# Nanobody substitutions against a DUF4440 protein

The target is a DUF4440 domain-containing protein from Cytophagales.

Target sequence, possibly one domain of the protein: MPTTATSIRDEIRRANDTFEASFARGDSAAIARLYTDGGVVLPTGMEPIQGTAGIQAFWQGAMEMGIKQVKLKTREVEELEDTAIELGNYTLFAGNGQQIDQGKYMVVWKEQGGHWKLHQDIWNTNIPAAS

Starting nanobody, numbered sequentially along the chain: QVQLVESGGGLVQAGGSLRLSCAASGSISYLNAMGWYRQAPGKQRELVAAISSYNATDYADSVKGRFTISRDNAKNTVYLQMNSLKPGDTAVYYCNLKNLTPSGMEEYWGQGTQVTVSS

Predicted structure:
């Protein structure tokens, strides 16, 4: 029975639920633990950030700038043996519940220690820049 | 380093308007937020309004509908249009910048500009 594709989408949803909940309570350490040991985030306008300490510091900084809630919506998941590629949309909210950003992301997922974790994480806004 | 230069404060009658400007120079991250805080004598500094580099805004309840924040990203300048001013708006207004960097958030403050609203 080819259960891994359905199981992986469910596991990614559970990990994204944990990401959302950890973000809502301001727990940057919990967010960093959702990434693999060599995990990488790829924010606009800066060099890639690799590793647990750097990833924790980045998300802590984002919370301190006023981002208080993240919602993640999976669109597609492609499973490639020990790797999964998720395409999705995100929405960011301020502490007053105001939507402050909306965009899309791609995450390469890897299994580590029996758990699917974020390995490479890139996103960018759908909000057009002035030009 | 980042330097913040405020302008536009002064004395105004109740019901009047002022426009504050704050220009930022130096090493400004793509992911940043700029805003205004104010402090009246004997009170704690409080958020007035903030705007992110992606134009998301946040306002204190006490100024909603009266104050408007905007920014010019090309000039790294933020503006606060203050309408229907009340004596309770009297304070020193400080420009604030929050830079998101790989090592976390860095915060910078202007020197402040006095706004005085007479009755």
């Amino acid at each position: 029975m080819p259960t891994t594709a359905t199981s992986i989408r469910d596991e990614i949803r559970r990990a994204n639920d944990t990401f959302e909940a950890s973000f809502a309570r301001g727990d940057s350490a919990a967010i960093a633990r959702l990434y693999t040991d060599g995990g990488v985030v790829l924010p606009t306008g800066m060099e890639p950030i690799q590793g647990t300490a750097g990833i924790q510091a980045f998300w802590q900084g984002a919370m301190e700038m006023g981002i208080k809630q993240v919602k993640l919506k999976t669109r597609e998941v492609e499973e490639l043996e020990d790797t999964a590629i998720e395409l999705g949309n995100y929405t960011l909210f301020a502490g007053n519940g105001q939507q402050i950003d909306q965009g899309k992301y791609m995450v390469v997922w890897k299994e580590q220690g029996g758990h699917w974790k974020l390995h490479q994480d890139i996103w960018n806004t759908n909000i057009p820049a002035a030009s | 380093q980042v330097q913040l230069v405020e302008s536009g404060g002064g004395l105004v009658q109740a019901g009047g308007s002022l426009r504050l400007s704050c220009a930022a120079s130096g090493s400004i991250s793509y992911l940043n937020a700029m805003g205004w805080y104010r402090q009246a004598p004997g009170k704690q500094r409080e958020l007035v309004a903030a705007i992110s580099s992606y134009n998301a805004t946040d306002y204190a309840d006490s100024v909603k509908g009266r104050f408007t924040i905007s920014r010019d990203n090309a000039k790294n300048t933020v503006y606060l249009q203050m309408n229907s001013l009340k004596p309770g708006d009297t304070a020193v207004y400080y420009c604030n910048l929050k830079n998101l960097t790989p090592s976390g958030m860095e915060e910078y403050w202007g020197q402040g500009t006095q706004v005085t609203v007479s009755s």

All structures and binding effects described here are computed, and none has been measured.

## L to W at position 100, S to M at position 103

Q: With the starting nanobody as the baseline, what happens when these two CDR3 residues grow?

A: The candidate ranks far lower. The binder's L100 lies against target helix residues F58, G61, A62 and M65, while its S103 only grazes target A57. After the substitutions, the nanobody cannot be placed reliably. Crowding is plausible, but either change could be responsible.

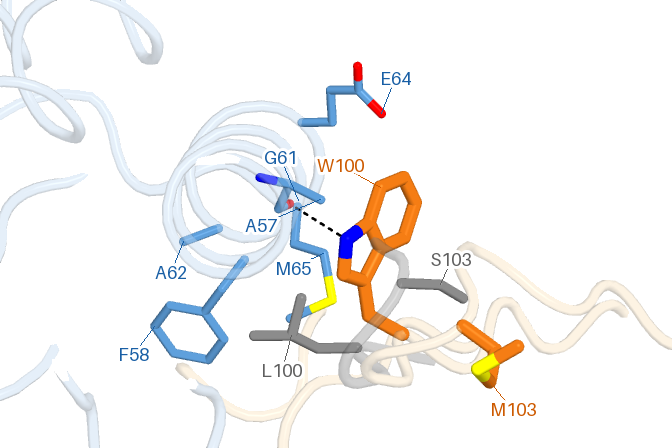
L to W at position 100 and S to M at position 103 near target A57, F58, G61, A62 and M65, with old side chains gray, new ones orange and target residues blue. Dashes in these pictures mark polar contacts in a single prediction; a bond that most other predictions lack is treated as absent in the text.

## L to A at position 100

Q: What if the same leucine shrinks to alanine?

A: This is predicted to be deleterious, and no dependable binding geometry emerges. Alanine's methyl group probably cannot cover the nonpolar surface that leucine reaches between target F58 and M65.

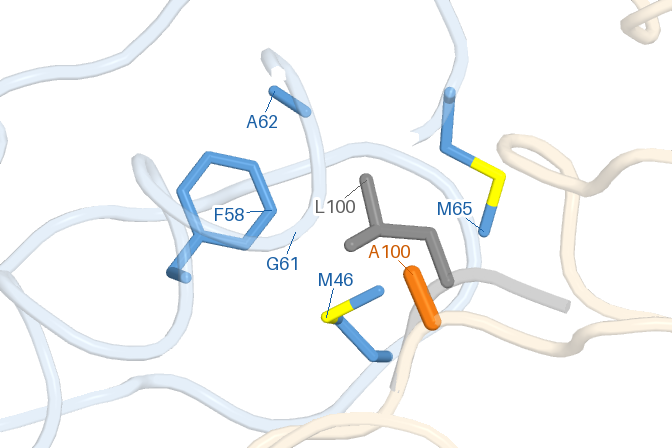
L to A at position 100, with target M46, F58, G61, A62 and M65.

## T to V at position 57, D to S at position 58

Q: How does CDR2 respond to losing a hydroxyl at one position and a charge at the next?

A: Predicted binding is essentially unchanged. The binder's V57 keeps threonine's hydrogen bond to target Q98, which runs through the backbone. Its S58 loses aspartate's hydrogen bond to target N96, while its L31 gains contact with target F58. The lost bond may be worth little, or may be offset.

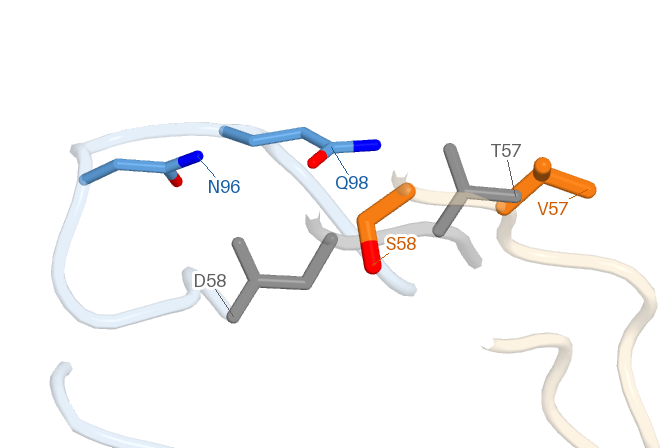
T to V at position 57 and D to S at position 58, with target N96 and Q98.

## D to E at position 58

Q: What if this acid keeps its charge but grows by one carbon?

A: The substitution is predicted to be neutral. Glutamate finds no lasting partner, so the bond to target N96 goes again, while binder L31 settles against target M65. That bond looks dispensable, perhaps because water can satisfy the same polar groups.

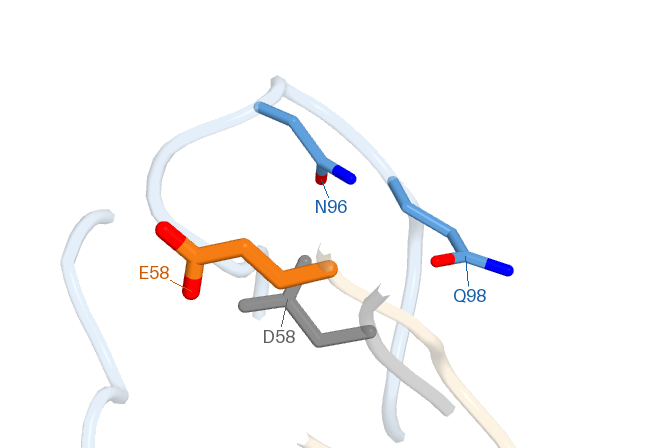
D to E at position 58, beside target N96 and Q98.

## T to V at position 101, G to L at position 104

Q: What comes of making these CDR3 positions more hydrophobic?

A: Predicted binding is much weaker. In the baseline, binder T101 just brushes target M46 and F58, and binder G104 skims target A57 and G61. The candidate has no trustworthy placement. Glycine may permit a turn or a close approach that leucine prevents, though threonine's hydroxyl could also matter.

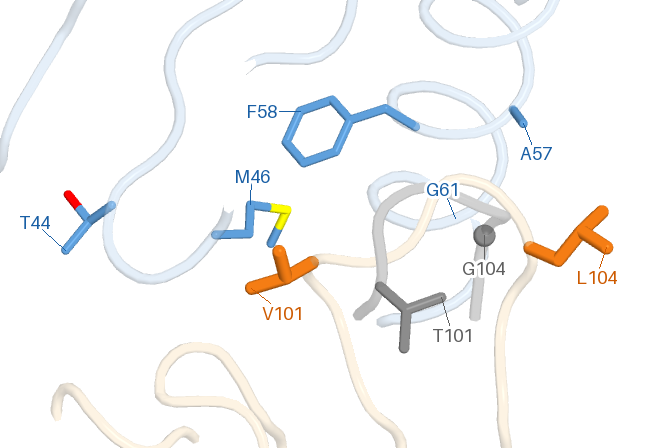
T to V at position 101 and G to L at position 104, laid onto the baseline's pose, with target T44, M46, A57, F58 and G61.

## N to S at position 32

Q: Does a smaller polar residue here in CDR1 make a difference?

A: It is predicted to be harmless, with no clear gain. Asparagine and serine both make only glancing contact with target M65, suggesting a peripheral position. Binder Y54 picks up target I127, without an evident benefit.

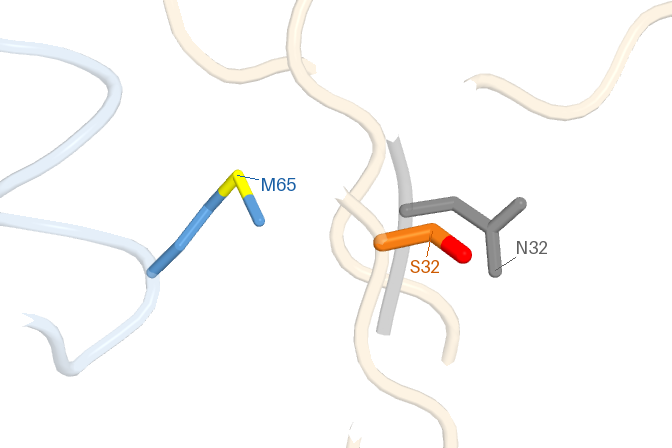
N to S at position 32, near target M65.

## Y to E at position 30

Q: How does an acid fare in place of this CDR1 aromatic?

A: The candidate ranks lower. Tyrosine rests on target loop residue T44, whereas glutamate meets G45. Binder L31 and Y54 gain target F58 and I67, respectively, but binder T57 loses its bond to Q98, K98 loses M65 and L100 loses A62. Such scattered changes suggest that the ring helps seat the whole nanobody.

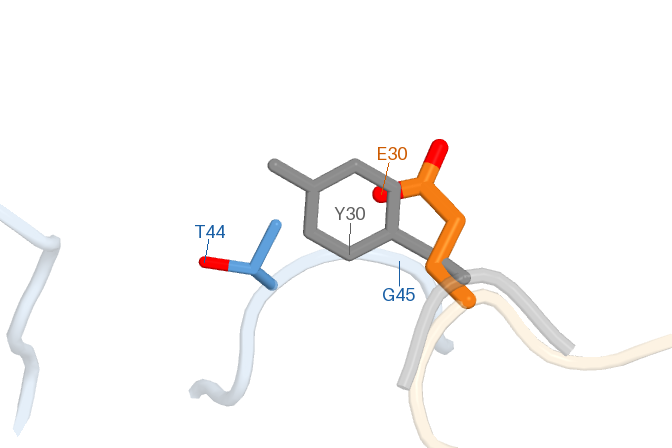
Y to E at position 30, with target T44 and G45.

## A to I at position 33, L to M at position 100

Q: What follows from a larger CDR1 side chain paired with a more flexible one in CDR3?

A: Together they are predicted to be harmful. Binder I33 presses against target M65, which alanine hardly reaches, and binder M100 keeps leucine's partners while adding target M46. Binder N73 gains target A130, but the backbone bond to target Q98 disappears. Broader contact need not mean a better fit, and the cost cannot be assigned to either substitution.

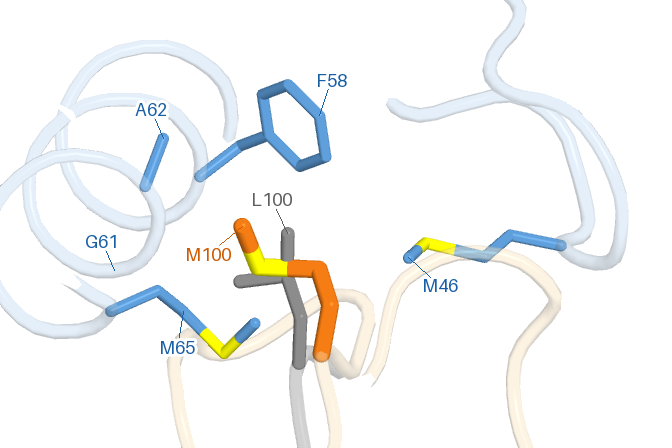
L to M at position 100, with target M46, F58, G61, A62 and M65.

## T to K at position 57, L to S at position 100

Q: What about a positive charge in CDR2 together with a small polar residue in CDR3?

A: Predicted binding is weaker, and the arrangement of the complex becomes uncertain. The baseline uses these positions to bond to target Q98 and cover the helix. Serine probably leaves that nonpolar surface poorly covered, as alanine would, although lysine's share is unknown.

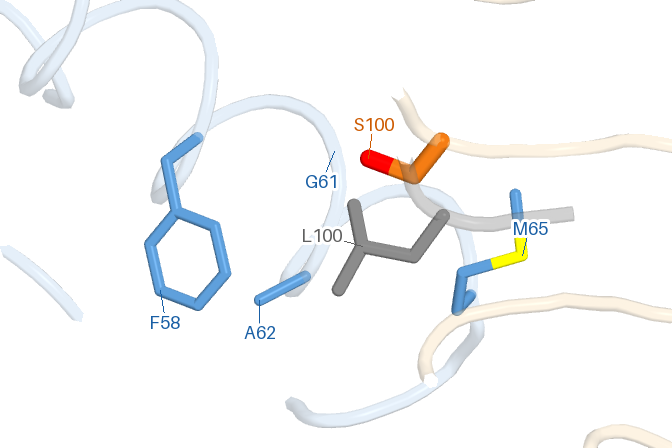
L to S at position 100, with target F58, G61, A62 and M65.

## L to I at position 31, Y to L at position 54

Q: What happens when a CDR1 leucine becomes its isomer and a CDR2 ring becomes aliphatic?

A: The pair is predicted to be beneficial and becomes the new baseline. Binder L31 only skirts target P43, T44, M46 and M65, whereas I31 makes firm contact with M65. Binder L54 lies against target strand residue D101, as tyrosine does. Closer nonpolar packing around the methionine could explain the gain, but neither substitution is tested alone.

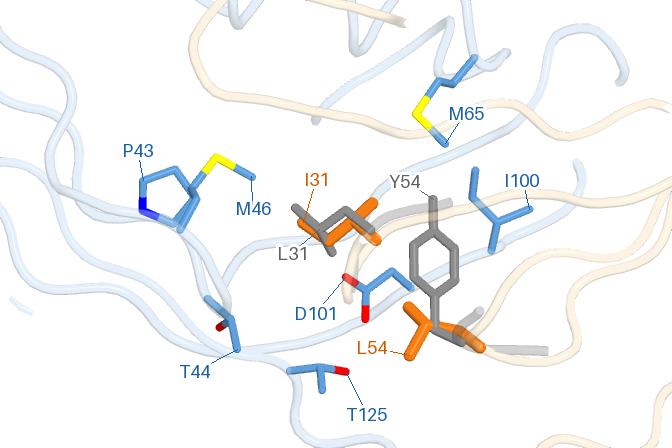
L to I at position 31 and Y to L at position 54, with target P43, T44, M46, M65, I100, D101 and T125.

## T to E at position 57, P to V at position 102

Q: How does the new baseline take an acid in CDR2 and a valine for its CDR3 proline?

A: This candidate ranks lower. Binder T57 is now only lightly in touch with target Q98, and glutamate holds no stable contact. Proline lies against target M46 and I49, while valine keeps I49 but trades M46 for E47. Binder L54 also leaves target D101. Proline's ring may hold CDR3 in a useful shape, though the glutamate could contribute to the loss.

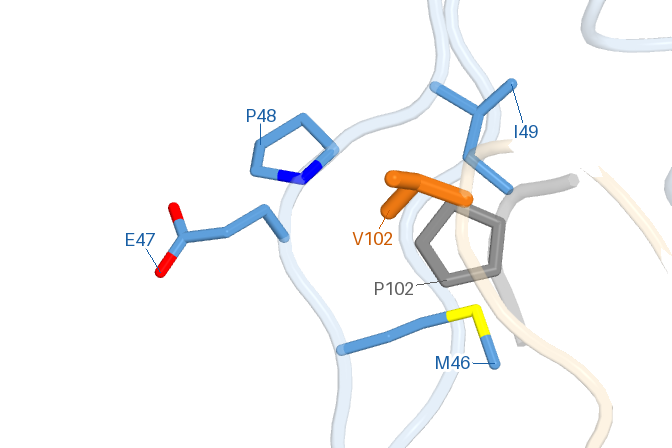
P to V at position 102, with target M46, E47, P48 and I49.

## P to Y at position 102

Q: And if tyrosine replaces that proline, with nothing else changed?

A: The substitution is predicted to be strongly deleterious. Tyrosine retains target I49 but loses M46. Binder A33 gains target M65, yet binder K98 loses it, and L54 separates from target D101. As with valine, the losses reach beyond the substituted site, suggesting that proline's compact, rigid ring positions the loop.

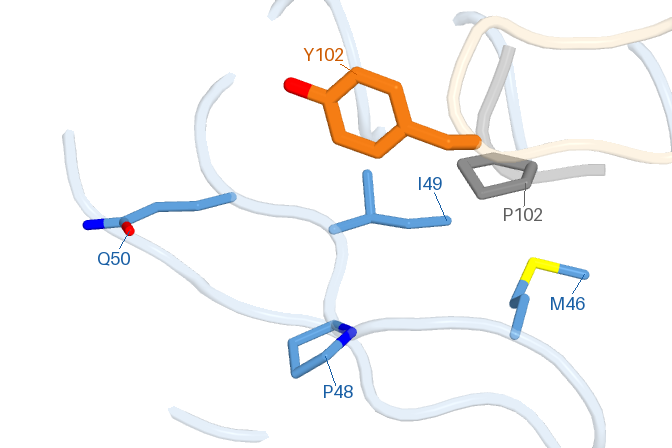
P to Y at position 102, with target M46, P48, I49 and Q50.

## T to G at position 101, S to F at position 103

Q: What if the proline stays and both its neighbours change?

A: Predicted binding is far weaker. Old and new residues alike make only faint contact, position 101 with target M46 and F58 and position 103 with target A57. However, binder P102 loses target M46 and binder K98 loses M65. Glycine's flexibility or phenylalanine's bulk may reshape the loop.

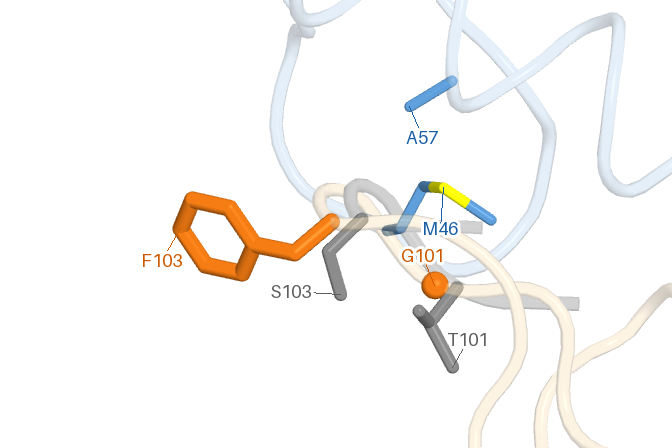
T to G at position 101 and S to F at position 103, with target M46 and A57.

## A to K at position 56, L to F at position 100

Q: How do a lysine in CDR2 and an aromatic ring in CDR3 fare together?

A: They are predicted to be very harmful, leaving no credible docked arrangement. In the baseline, binder A56 sits against target I100 and binder L100 against the helix. The result echoes the tryptophan candidate and suggests that rings fit poorly at binder position 100, but both candidates carry a second substitution.

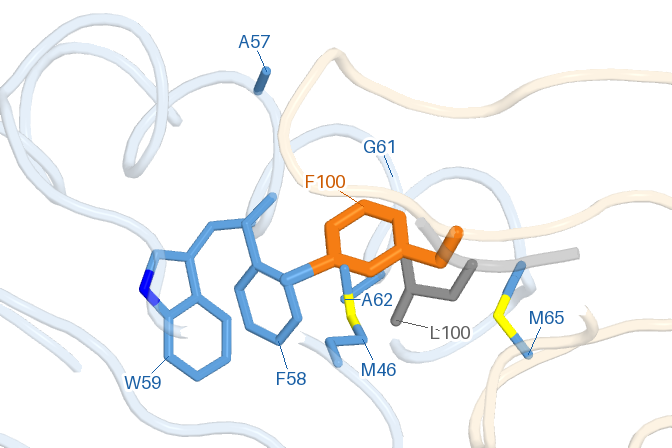
L to F at position 100, with target M46, A57, F58, W59, G61, A62 and M65.

## A to V at position 33

Q: What does adding two methyl groups to this CDR1 alanine do?

A: Predicted binding is stronger, and the substitution joins the baseline. Alanine scarcely reaches target M65, while valine nestles against it, probably filling a small nonpolar gap. Isoleucine reaches M65 too, but its lower-ranking candidate also changes binder L100, so its own effect remains unknown.

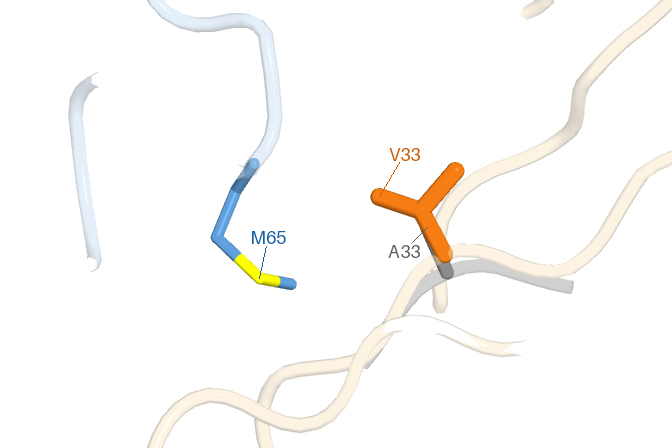
A to V at position 33, beside target M65.

## A to Y at position 56

Q: What happens when this small CDR2 residue becomes a large aromatic?

A: The effect is predicted to be neutral, so alanine stays. Tyrosine keeps the contact with target I100 and extends to target Q98. There seems to be room for a ring, but the contacts do not explain why the added surface brings no gain.

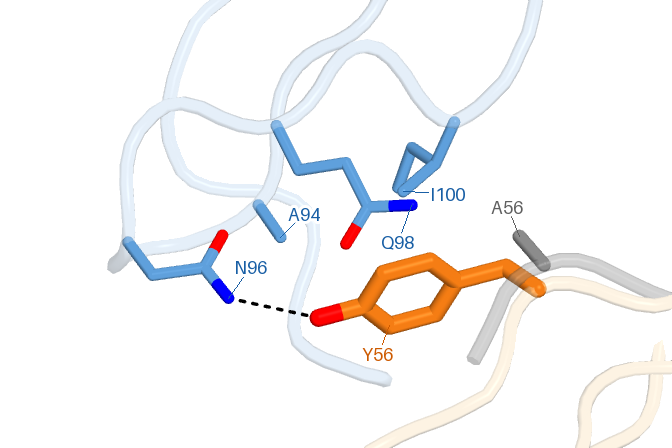
A to Y at position 56, with target A94, N96, Q98 and I100.

## The resulting nanobody

The best design carries L to I at position 31, A to V at position 33 and Y to L at position 54. It ranks far higher than the starting nanobody, and its interface is predicted with confidence.

Final sequence: QVQLVESGGGLVQAGGSLRLSCAASGSISYINVMGWYRQAPGKQRELVAAISSLNATDYADSVKGRFTISRDNAKNTVYLQMNSLKPGDTAVYYCNLKNLTPSGMEEYWGQGTQVTVSS

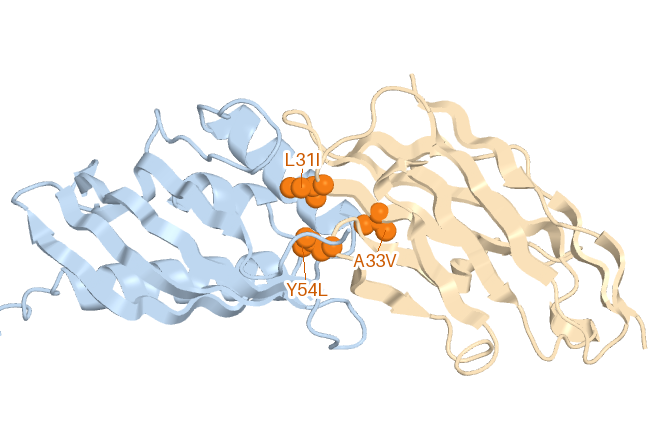
The whole final complex, with the target pale blue, the binder pale orange and side chains that differ from the start as orange spheres.

## What this target wants from a binder

The predictions favor a close nonpolar fit around the target helix from F58 to M65. Binder L100 covers this surface, and M105 meets target G61, E64 and M65. Binder V33 and K98 also contact M65, a residue with which both improving candidates gain contact. Medium, branched hydrophobic side chains are favored: leucine at binder position 100, valine at 33, and I31 and L54 as a pair.

On the neighbouring target loop, the predictions favor binder P102 against M46 and I49, and Y30 against T44. CDR2 appears more forgiving. Its L54 and A56 meet target D101 and I100, its T57 bonds to target Q98 through the backbone, and its D58 bond to target N96 seems optional.

The predictions argue against shrinking binder L100, replacing P102 or putting an acid at position 30. They also disfavor added bulk at binder positions 100, 103 and 104, although that evidence comes from paired substitutions. Even CDR3 residues that hardly meet the target may be needed to shape the loop.